The target is a DUF2528 family protein from Serratia. Its binding site joins an acidic, largely helical stretch to a neighboring loop containing glycine, tryptophan and proline.

Target sequence: MNTIKWYDIIWEAHEDSPVLTVEIDPAVCTLDTLFGINDAFDHADERLAENDGDLLLTVLKMLGAHCFRQAMNDDWLQAGLYDQFRHGHVDGWPPLDGSCGITIINCDAPSIHYSEMHVSEVAR

The binder starts as this antibody Fv: VH: QVQLVQSGAEVKKPGASVKVSCKASGYTFKVYRMHWVRQAPGQGLEWMGETIDLIDLITYNEKFKGKATMTRDTSTSTAYMELSSLRSEDTAVYYCTIKIKGSKRFDYWGQGTLVTVSS VL: DIVMTQTPLSLSVTPGQPASISCRSSQSLLWFGINNGLEWYLQKPGQSPKLLIYKVSNRYSGVPDRFSGSGSGTDFTLKISRVEAEDVGVYYCFQTLQSPYTFGQGTKLEIK

Predicted complex (target, then binder):
């Protein structure tokens, strides 16, 4: 119920299925925190509806999208993500060092593979 | 087209209760945030609380806990606010409002319900 | 509770002239660098309030471009570049950062 849990966020459509692993402490990562994160970005109510009101799931999907985007752009480690979040460098997100109940444990660095590209002709 | 239609004006004696209804129609969003706002005669607006049906969230302004009870009937798309133990200072117009944070902002208000408490 | 303080509380303006309304919050309305929680409403005489501005500066659908919002943190401003007769009413700022959500006291705008 109020136990610390680990979650894997998986980008399954990507050829390598990269994984972001996070720790959630529900005693600190409250409903208010999760609402604040979701509401900080456009389409908040649409995202929440898509996930049938599961606010944690909604926020974790948002985190996965952000972290994999960053991991693709930079040759970085988990420590780089902490530094990026720790000092407010990522608008809309609290520190992800556990102080708000969310800790990044590990994030795979996804690659862009030419073999994932599809080409089709379109009408002018 | 979204409409919020509230129940008619009420005149009540001190100590009575009143239940204001707010029926929503004409929208297709799964998530909406229903707020209740009051306005005493000649005064400003005051937030009373909100509900979010999808997650069964009900949040009251502490000032109105014990005075107001917000409920809903999802089968009829109707929200209710009941005011108990009415006093003269509860005389006000009570508004319901729906707010949606989608691809665009949506903000709709009911017409208001005047509740008058007098002996 | 976050207190929202509007100035002036009353404003009398000649048509075609600009108007400016200030709103100050008792605490920062920033959510980790994001200004999401400040809105402006107009309540015309005998009507329900209507949203004018959300997220500090975004005009709601159908709101004329003579209305603009600005500010950050604790200090916010609503400006009307050229006041028209239809702009008469009471203007409220509203914060949604922290429950209980709170309105300013209102600013009554009248035409001279």
């Amino acid at each position: 119920m109020n136990t610390i849990k680990w979650y894997d966020i998986i980008w399954e459509a990507h050829e390598d299925s990269p994984v972001l692993t996070v720790e959630i402490d529900p005693a600190v990562c409250t409903l208010d925190t999760l609402f604040g994160i979701n509401d900080a970005f456009d389409h908040a109510d649409e995202r929440l509806a898509e996930n049938d009101g599961d606010l944690l799931l909604t926020v974790l999907k948002m985190l996965g999208a952000h972290c994999f985007r960053q991991a693709m752009n930079d040759d970085w480690l988990q420590a780089g993500l902490y530094d990026q979040f720790r000092h407010g460098h990522v608008d809309g997100w609290p520190p992800l060092d556990g102080s708000c109940g969310i800790t990044i444990i590990n994030c795979d660095a996804p690659s862009i593979h030419y073999s994932e590209m599809h080409v089709s002709e379109v009408a002018r | 087209q979204v409409q919020l239609v509230q129940s008619g004006a009420e005149v009540k004696k001190p100590g009575a209760s009143v239940k204001v209804s707010c029926k929503a129609s004409g929208y297709t969003f799964k998530v909406y945030r229903m707020h209740w706002v009051r306005q005493a005669p000649g005064q400003g607006l005051e937030w009373m609380g909100e509900t979010i049906d999808l997650i069964d969230l009900i949040t009251y302004n502490e000032k109105f806990k014990g005075k107001a009870t917000m409920t809903r009937d999802t089968s009829t798309s109707t929200a209710y606010m009941e005011l108990s133990s009415l006093r003269s200072e509860d005389t006000a117009v009570y508004y319901c409002t729906i707010k949606i944070k989608g691809s665009k902002r949506f903000d709709y208000w009911g017409q208001g319900t005047l509740v008058t408490v007098s002996s | 509770d976050i207190v929202m303080t509007q100035t002036p509380l009353s404003l009398s303006v000649t048509p075609g002239q600009p108007a400016s309304i200030s709103c100050r919050s008792s605490q920062s309305l920033l959510w980790f660098g994001i200004n999401n929680g400040l809105e402006w409403y107009l309540q015309k005489p005998g009507q329900s309030p209507k949203l004018l501005i959300y997220k500090v500066s975004n005009r709601y659908s159908g709101v004329p471009d003579r209305f603009s919002g600005s500010g950050s943190g604790t200090d916010f401003t609503l400006k009307i570049s050229r006041v028209e007769a239809e702009d008469v009413g009471v203007y409220y700022c509203f914060q949604t950062l922290q429950s209980p959500y709170t309105f300013g006291q209102g600013t009554k705008l009248e035409i001279k």

Every structure, gain and loss described here is computed rather than measured. Numbering is sequential along each chain. Antibody residues are marked heavy or light, and unmarked ones belong to the target. Each round modifies the parent, the best design so far.

At the outset, the heavy loops cover F35 and the acidic D39, D45 and E46, while CDR-L1 lies against the loop around G92.

What does light F32T do in CDR-L1? It comes out behind in the prediction. The phenylalanine makes a backbone hydrogen bond with G92 and rests against G92, W93, P94 and P95. Threonine keeps all but P95, while neighboring light W31 loses its hold on G92. An aromatic ring may help seat this whole loop.

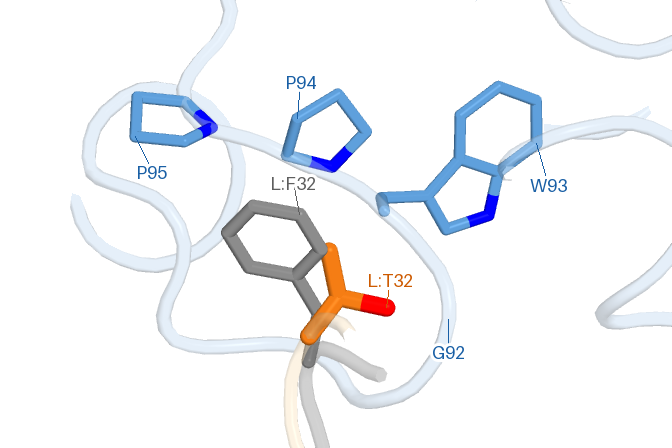
Light F32T beside G92, W93, P94 and P95, with the old side chain gray, the new one orange and target residues blue. Each close-up shows one of several predicted models, with close polar atoms joined by dashes; the discussion ignores those that don't recur across predictions.

How about heavy S103L/light F32M? The pair is predicted to destabilize the complex severely. In the parent, the backbone of heavy S103 in CDR-H3 hydrogen-bonds to E46. The variant cannot be placed reliably on the target, so there are no new contacts to show which substitution is responsible.

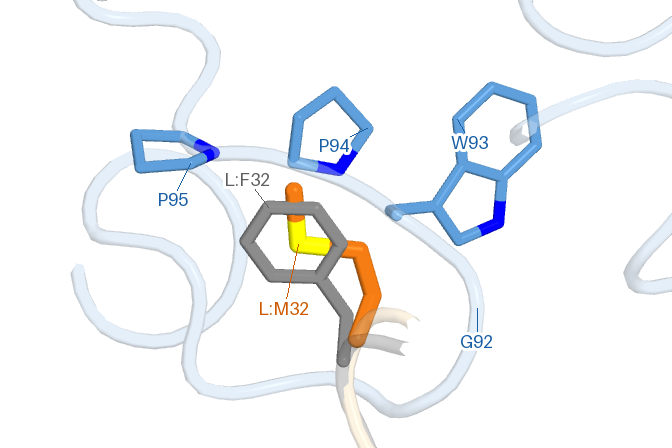
Light F32M with target residues G92 through P95.

And heavy G102W/light F32L? This is expected to be a much weaker binder, again with no trustworthy binding geometry. Heavy G102 only grazes H43 and E46. Tryptophan might crowd that spot, and leucine removes the light chain ring, but their effects cannot be separated.

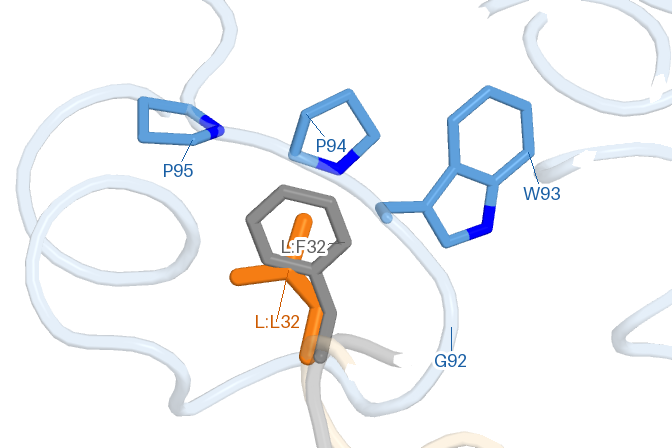
Light F32L near G92 through P95, with the variant laid onto the parent's pose.

What happens one position along, with light G33P? It is predicted to be harmful. Proline leans on D91, which glycine hardly reaches, but light F32 no longer nestles against G92, and light N36 loses its hydrogen bond to the D39 backbone. Proline's rigidity may distort the loop.

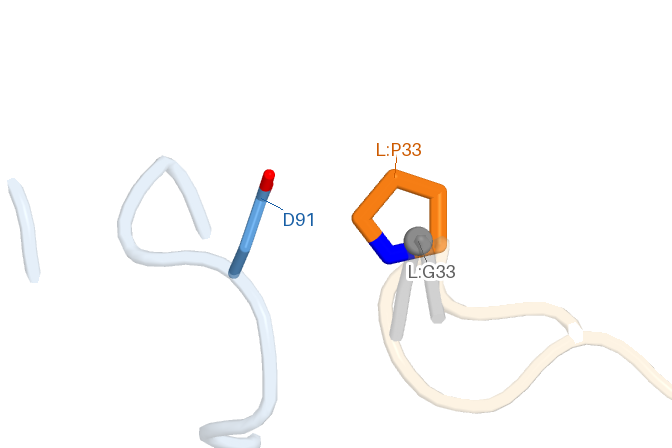
Light G33P next to target D91.

What of light G33K at the same spot? It comes out ahead in the prediction and becomes the parent. Lysine lies against D91 and hydrogen-bonds to the G88 backbone. Heavy S103 adds a hydrogen bond to E46 and light I34 meets A40, although light N36 again lets go of D39. A long, flexible, positive side chain plausibly suits exposed backbone beside an aspartate.

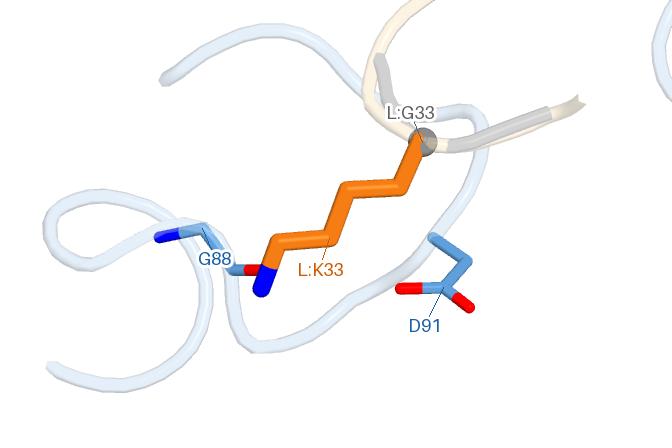
Light G33K with target G88 and D91.

Where does heavy R33K/light K33Y lead? It falls far behind in the prediction. The tyrosine hydrogen-bonds to the backbones of G88, V90 and W93. In CDR-H1, however, arginine forms salt bridges with both D39 and D45, whereas lysine keeps only the D39 bridge and touches F35. Losing arginine's broad, forked charge may be the cost, though this round does not isolate it.

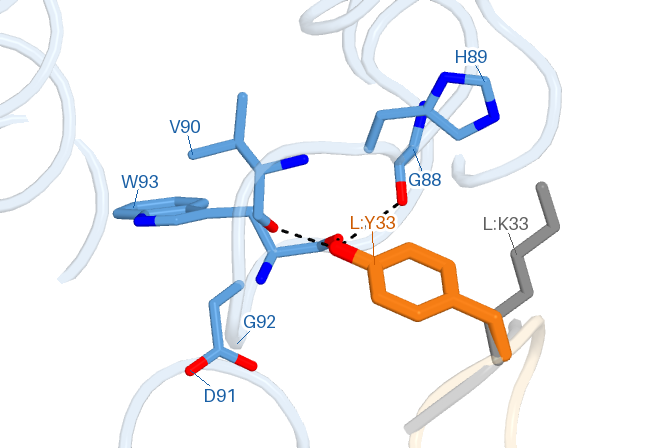
Light K33Y with G88 through W93, the parent laid onto the new pose.

How does light F32I fare on its own? It is predicted to be very harmful. Isoleucine preserves the backbone bond and the contacts with G92, W93 and P94, giving up only P95. So small a difference does not explain so large a setback, but hydrophobicity alone seems insufficient here.

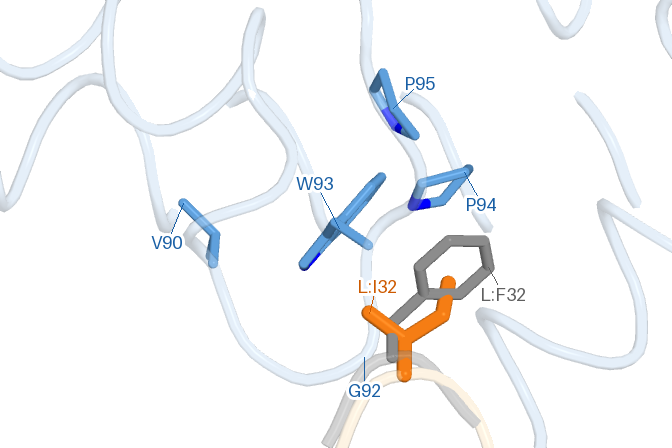
Light F32I among V90, G92, W93, P94 and P95.

What follows from heavy R105A/light K33G? The result is expected to be a weaker binder. Heavy position 105 has no lasting target contact as either residue. Returning to glycine removes the G88 hydrogen bond and most contact with D91, and heavy S103 loses its bonds to E46. This agrees with the lysine's earlier benefit, although the alanine could contribute indirectly.

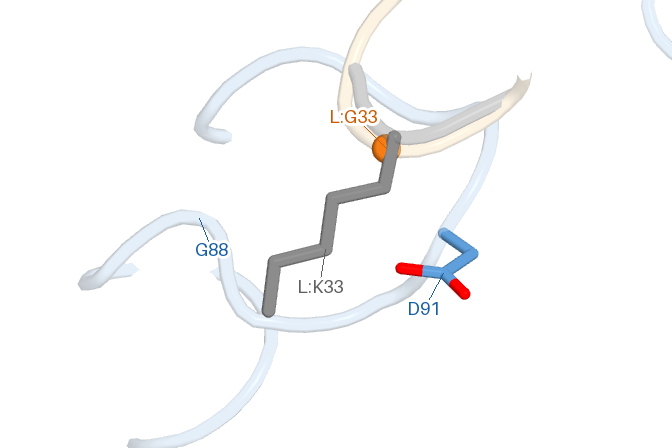
Light K33G beside G88 and D91.

What is the effect of heavy G102S/light I34K? Together they are predicted to destabilize the complex. Serine gains a hydrogen bond to E46, but heavy S103 loses one, and heavy K101 loses its backbone bond with A44. The new lysine trades isoleucine's contact with A40 for F41. The new interactions appear to displace existing ones without repaying the loss.

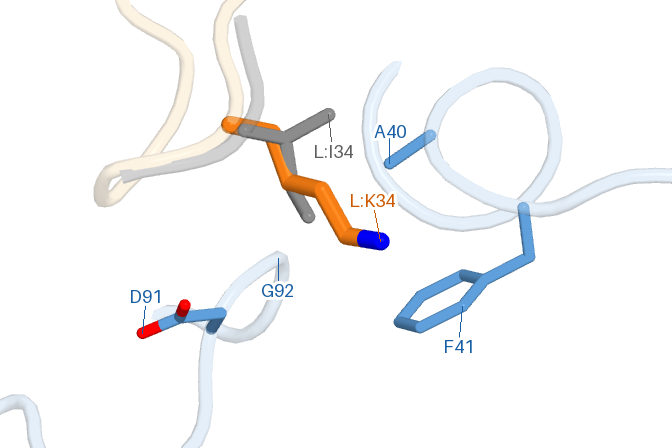
Light I34K with A40, F41, D91 and G92.

How does heavy L57A/heavy K101L compare with the parent? It comes out behind in the prediction. In CDR-H2, alanine gives up leucine's contact with F35 and merely brushes L31. In CDR-H3, leucine sits against F35 and D39 without lysine's D39 salt bridge or backbone bonds to A44 and D45. Heavy R33 also loses its bridge to D39. Either substitution could matter, but a nonpolar side chain seems a poor partner for this acidic patch.

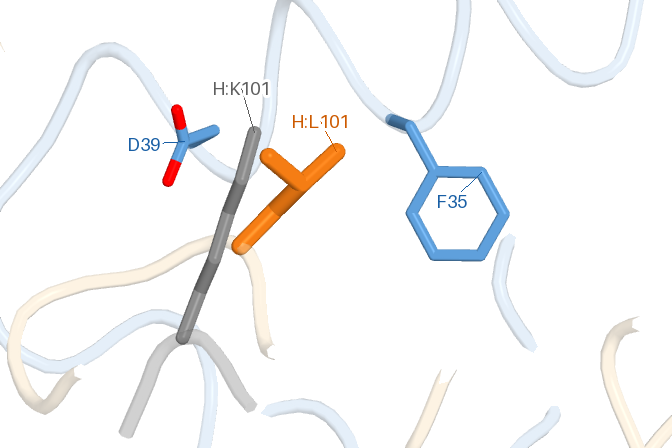
Heavy K101L with F35 and D39, the parent laid onto the new pose.

What if one aromatic replaces another, as in light W31F? This variant is expected to be a far weaker binder. Phenylalanine still touches G36, I37 and G92, but tryptophan's hydrogen bonds to the G36 and G92 backbones disappear. The likely reason is that phenylalanine has no ring NH to donate where the target's helix and loop meet.

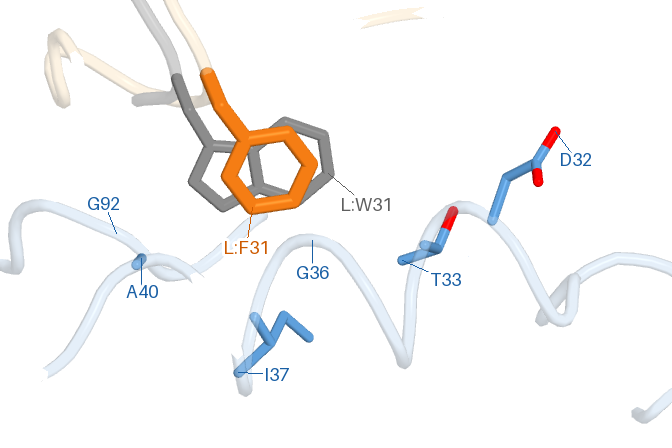
Light W31F surrounded by D32, T33, G36, I37, A40 and G92.

What comes of heavy I100F/light F32Y? The pair is predicted to stabilize the complex, and both substitutions pass into the parent. Where isoleucine scarcely reaches D45, phenylalanine lies against D45 and E46. Tyrosine keeps the ring, the backbone bond and the contacts with G92, W93 and P94, though not P95, which therefore looks dispensable. Wider coverage of the helix may explain the gain, but neither substitution is tested alone.

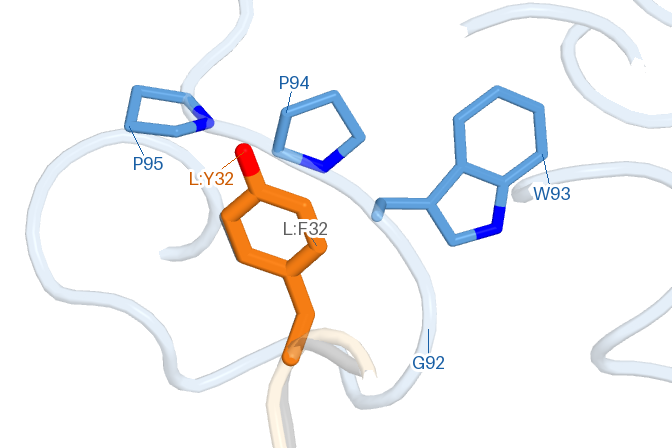
Light F32Y against G92 through P95.

What does light Y32E/light K55R bring? It is predicted to be strongly harmful. Glutamate touches the same residues as tyrosine, and arginine keeps lysine's salt bridge from CDR-L2 to D42. Light W31 slips off T33, but the contacts explain little. One possibility is that a carboxylate is costly to bury against W93 and P94, near the acidic D91.

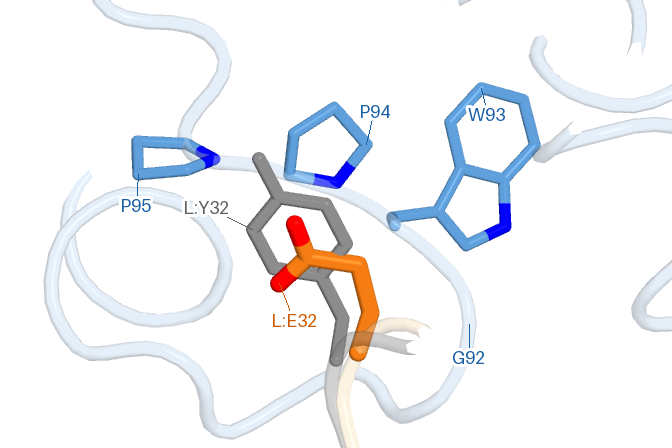
Light Y32E alongside G92, W93, P94 and P95.

And what about the uncharged light Y32N, alone? It comes out far behind in the prediction. Asparagine retains tyrosine's partners, yet light W31 leaves T33, light I34 leaves A40 and heavy L57 leaves F35. Charge cannot be blamed here, which again suggests that the ring's broad, flat face helps position the antibody.

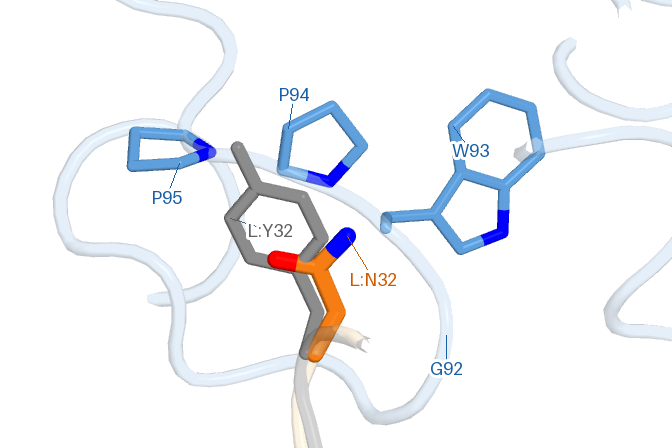
Light Y32N with the target loop from G92 to P95.

The best design overall carries heavy I100F/light F32Y/light G33K, and its interface is modelled with confidence: VH: QVQLVQSGAEVKKPGASVKVSCKASGYTFKVYRMHWVRQAPGQGLEWMGETIDLIDLITYNEKFKGKATMTRDTSTSTAYMELSSLRSEDTAVYYCTIKFKGSKRFDYWGQGTLVTVSS VL: DIVMTQTPLSLSVTPGQPASISCRSSQSLLWYKINNGLEWYLQKPGQSPKLLIYKVSNRYSGVPDRFSGSGSGTDFTLKISRVEAEDVGVYYCFQTLQSPYTFGQGTKLEIK

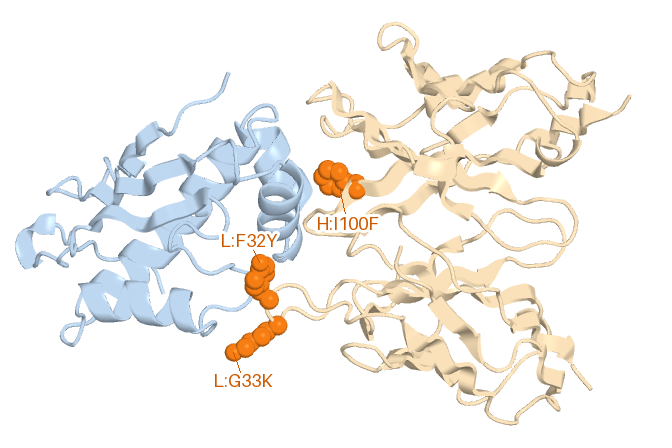
The whole final complex, with the target pale blue, the antibody pale orange and side chains that differ from the start as orange spheres.

So what does this target want from a binder? In CDR-L1, the predictions favor tryptophan at light 31 for both bulk and hydrogen bonding, an aromatic ring at light 32 against G92, W93 and P94, and lysine at light 33 reaching G88 and D91. Across the acidic stretch, the favored design keeps positive side chains at heavy 33, heavy 101 and light 55, paired with D39, D42 and D45. It also surrounds F35 with hydrophobic heavy I52, I55 and L57, and lays heavy F100 over D45 and E46, though none of these choices outside CDR-L1 is tested singly.

The predictions argue against nonaromatic residues at light 32, phenylalanine at light 31 and proline at light 33. More tentatively, they discourage giving up the heavy chain's salt bridges or adding bulk at heavy 102 and 103.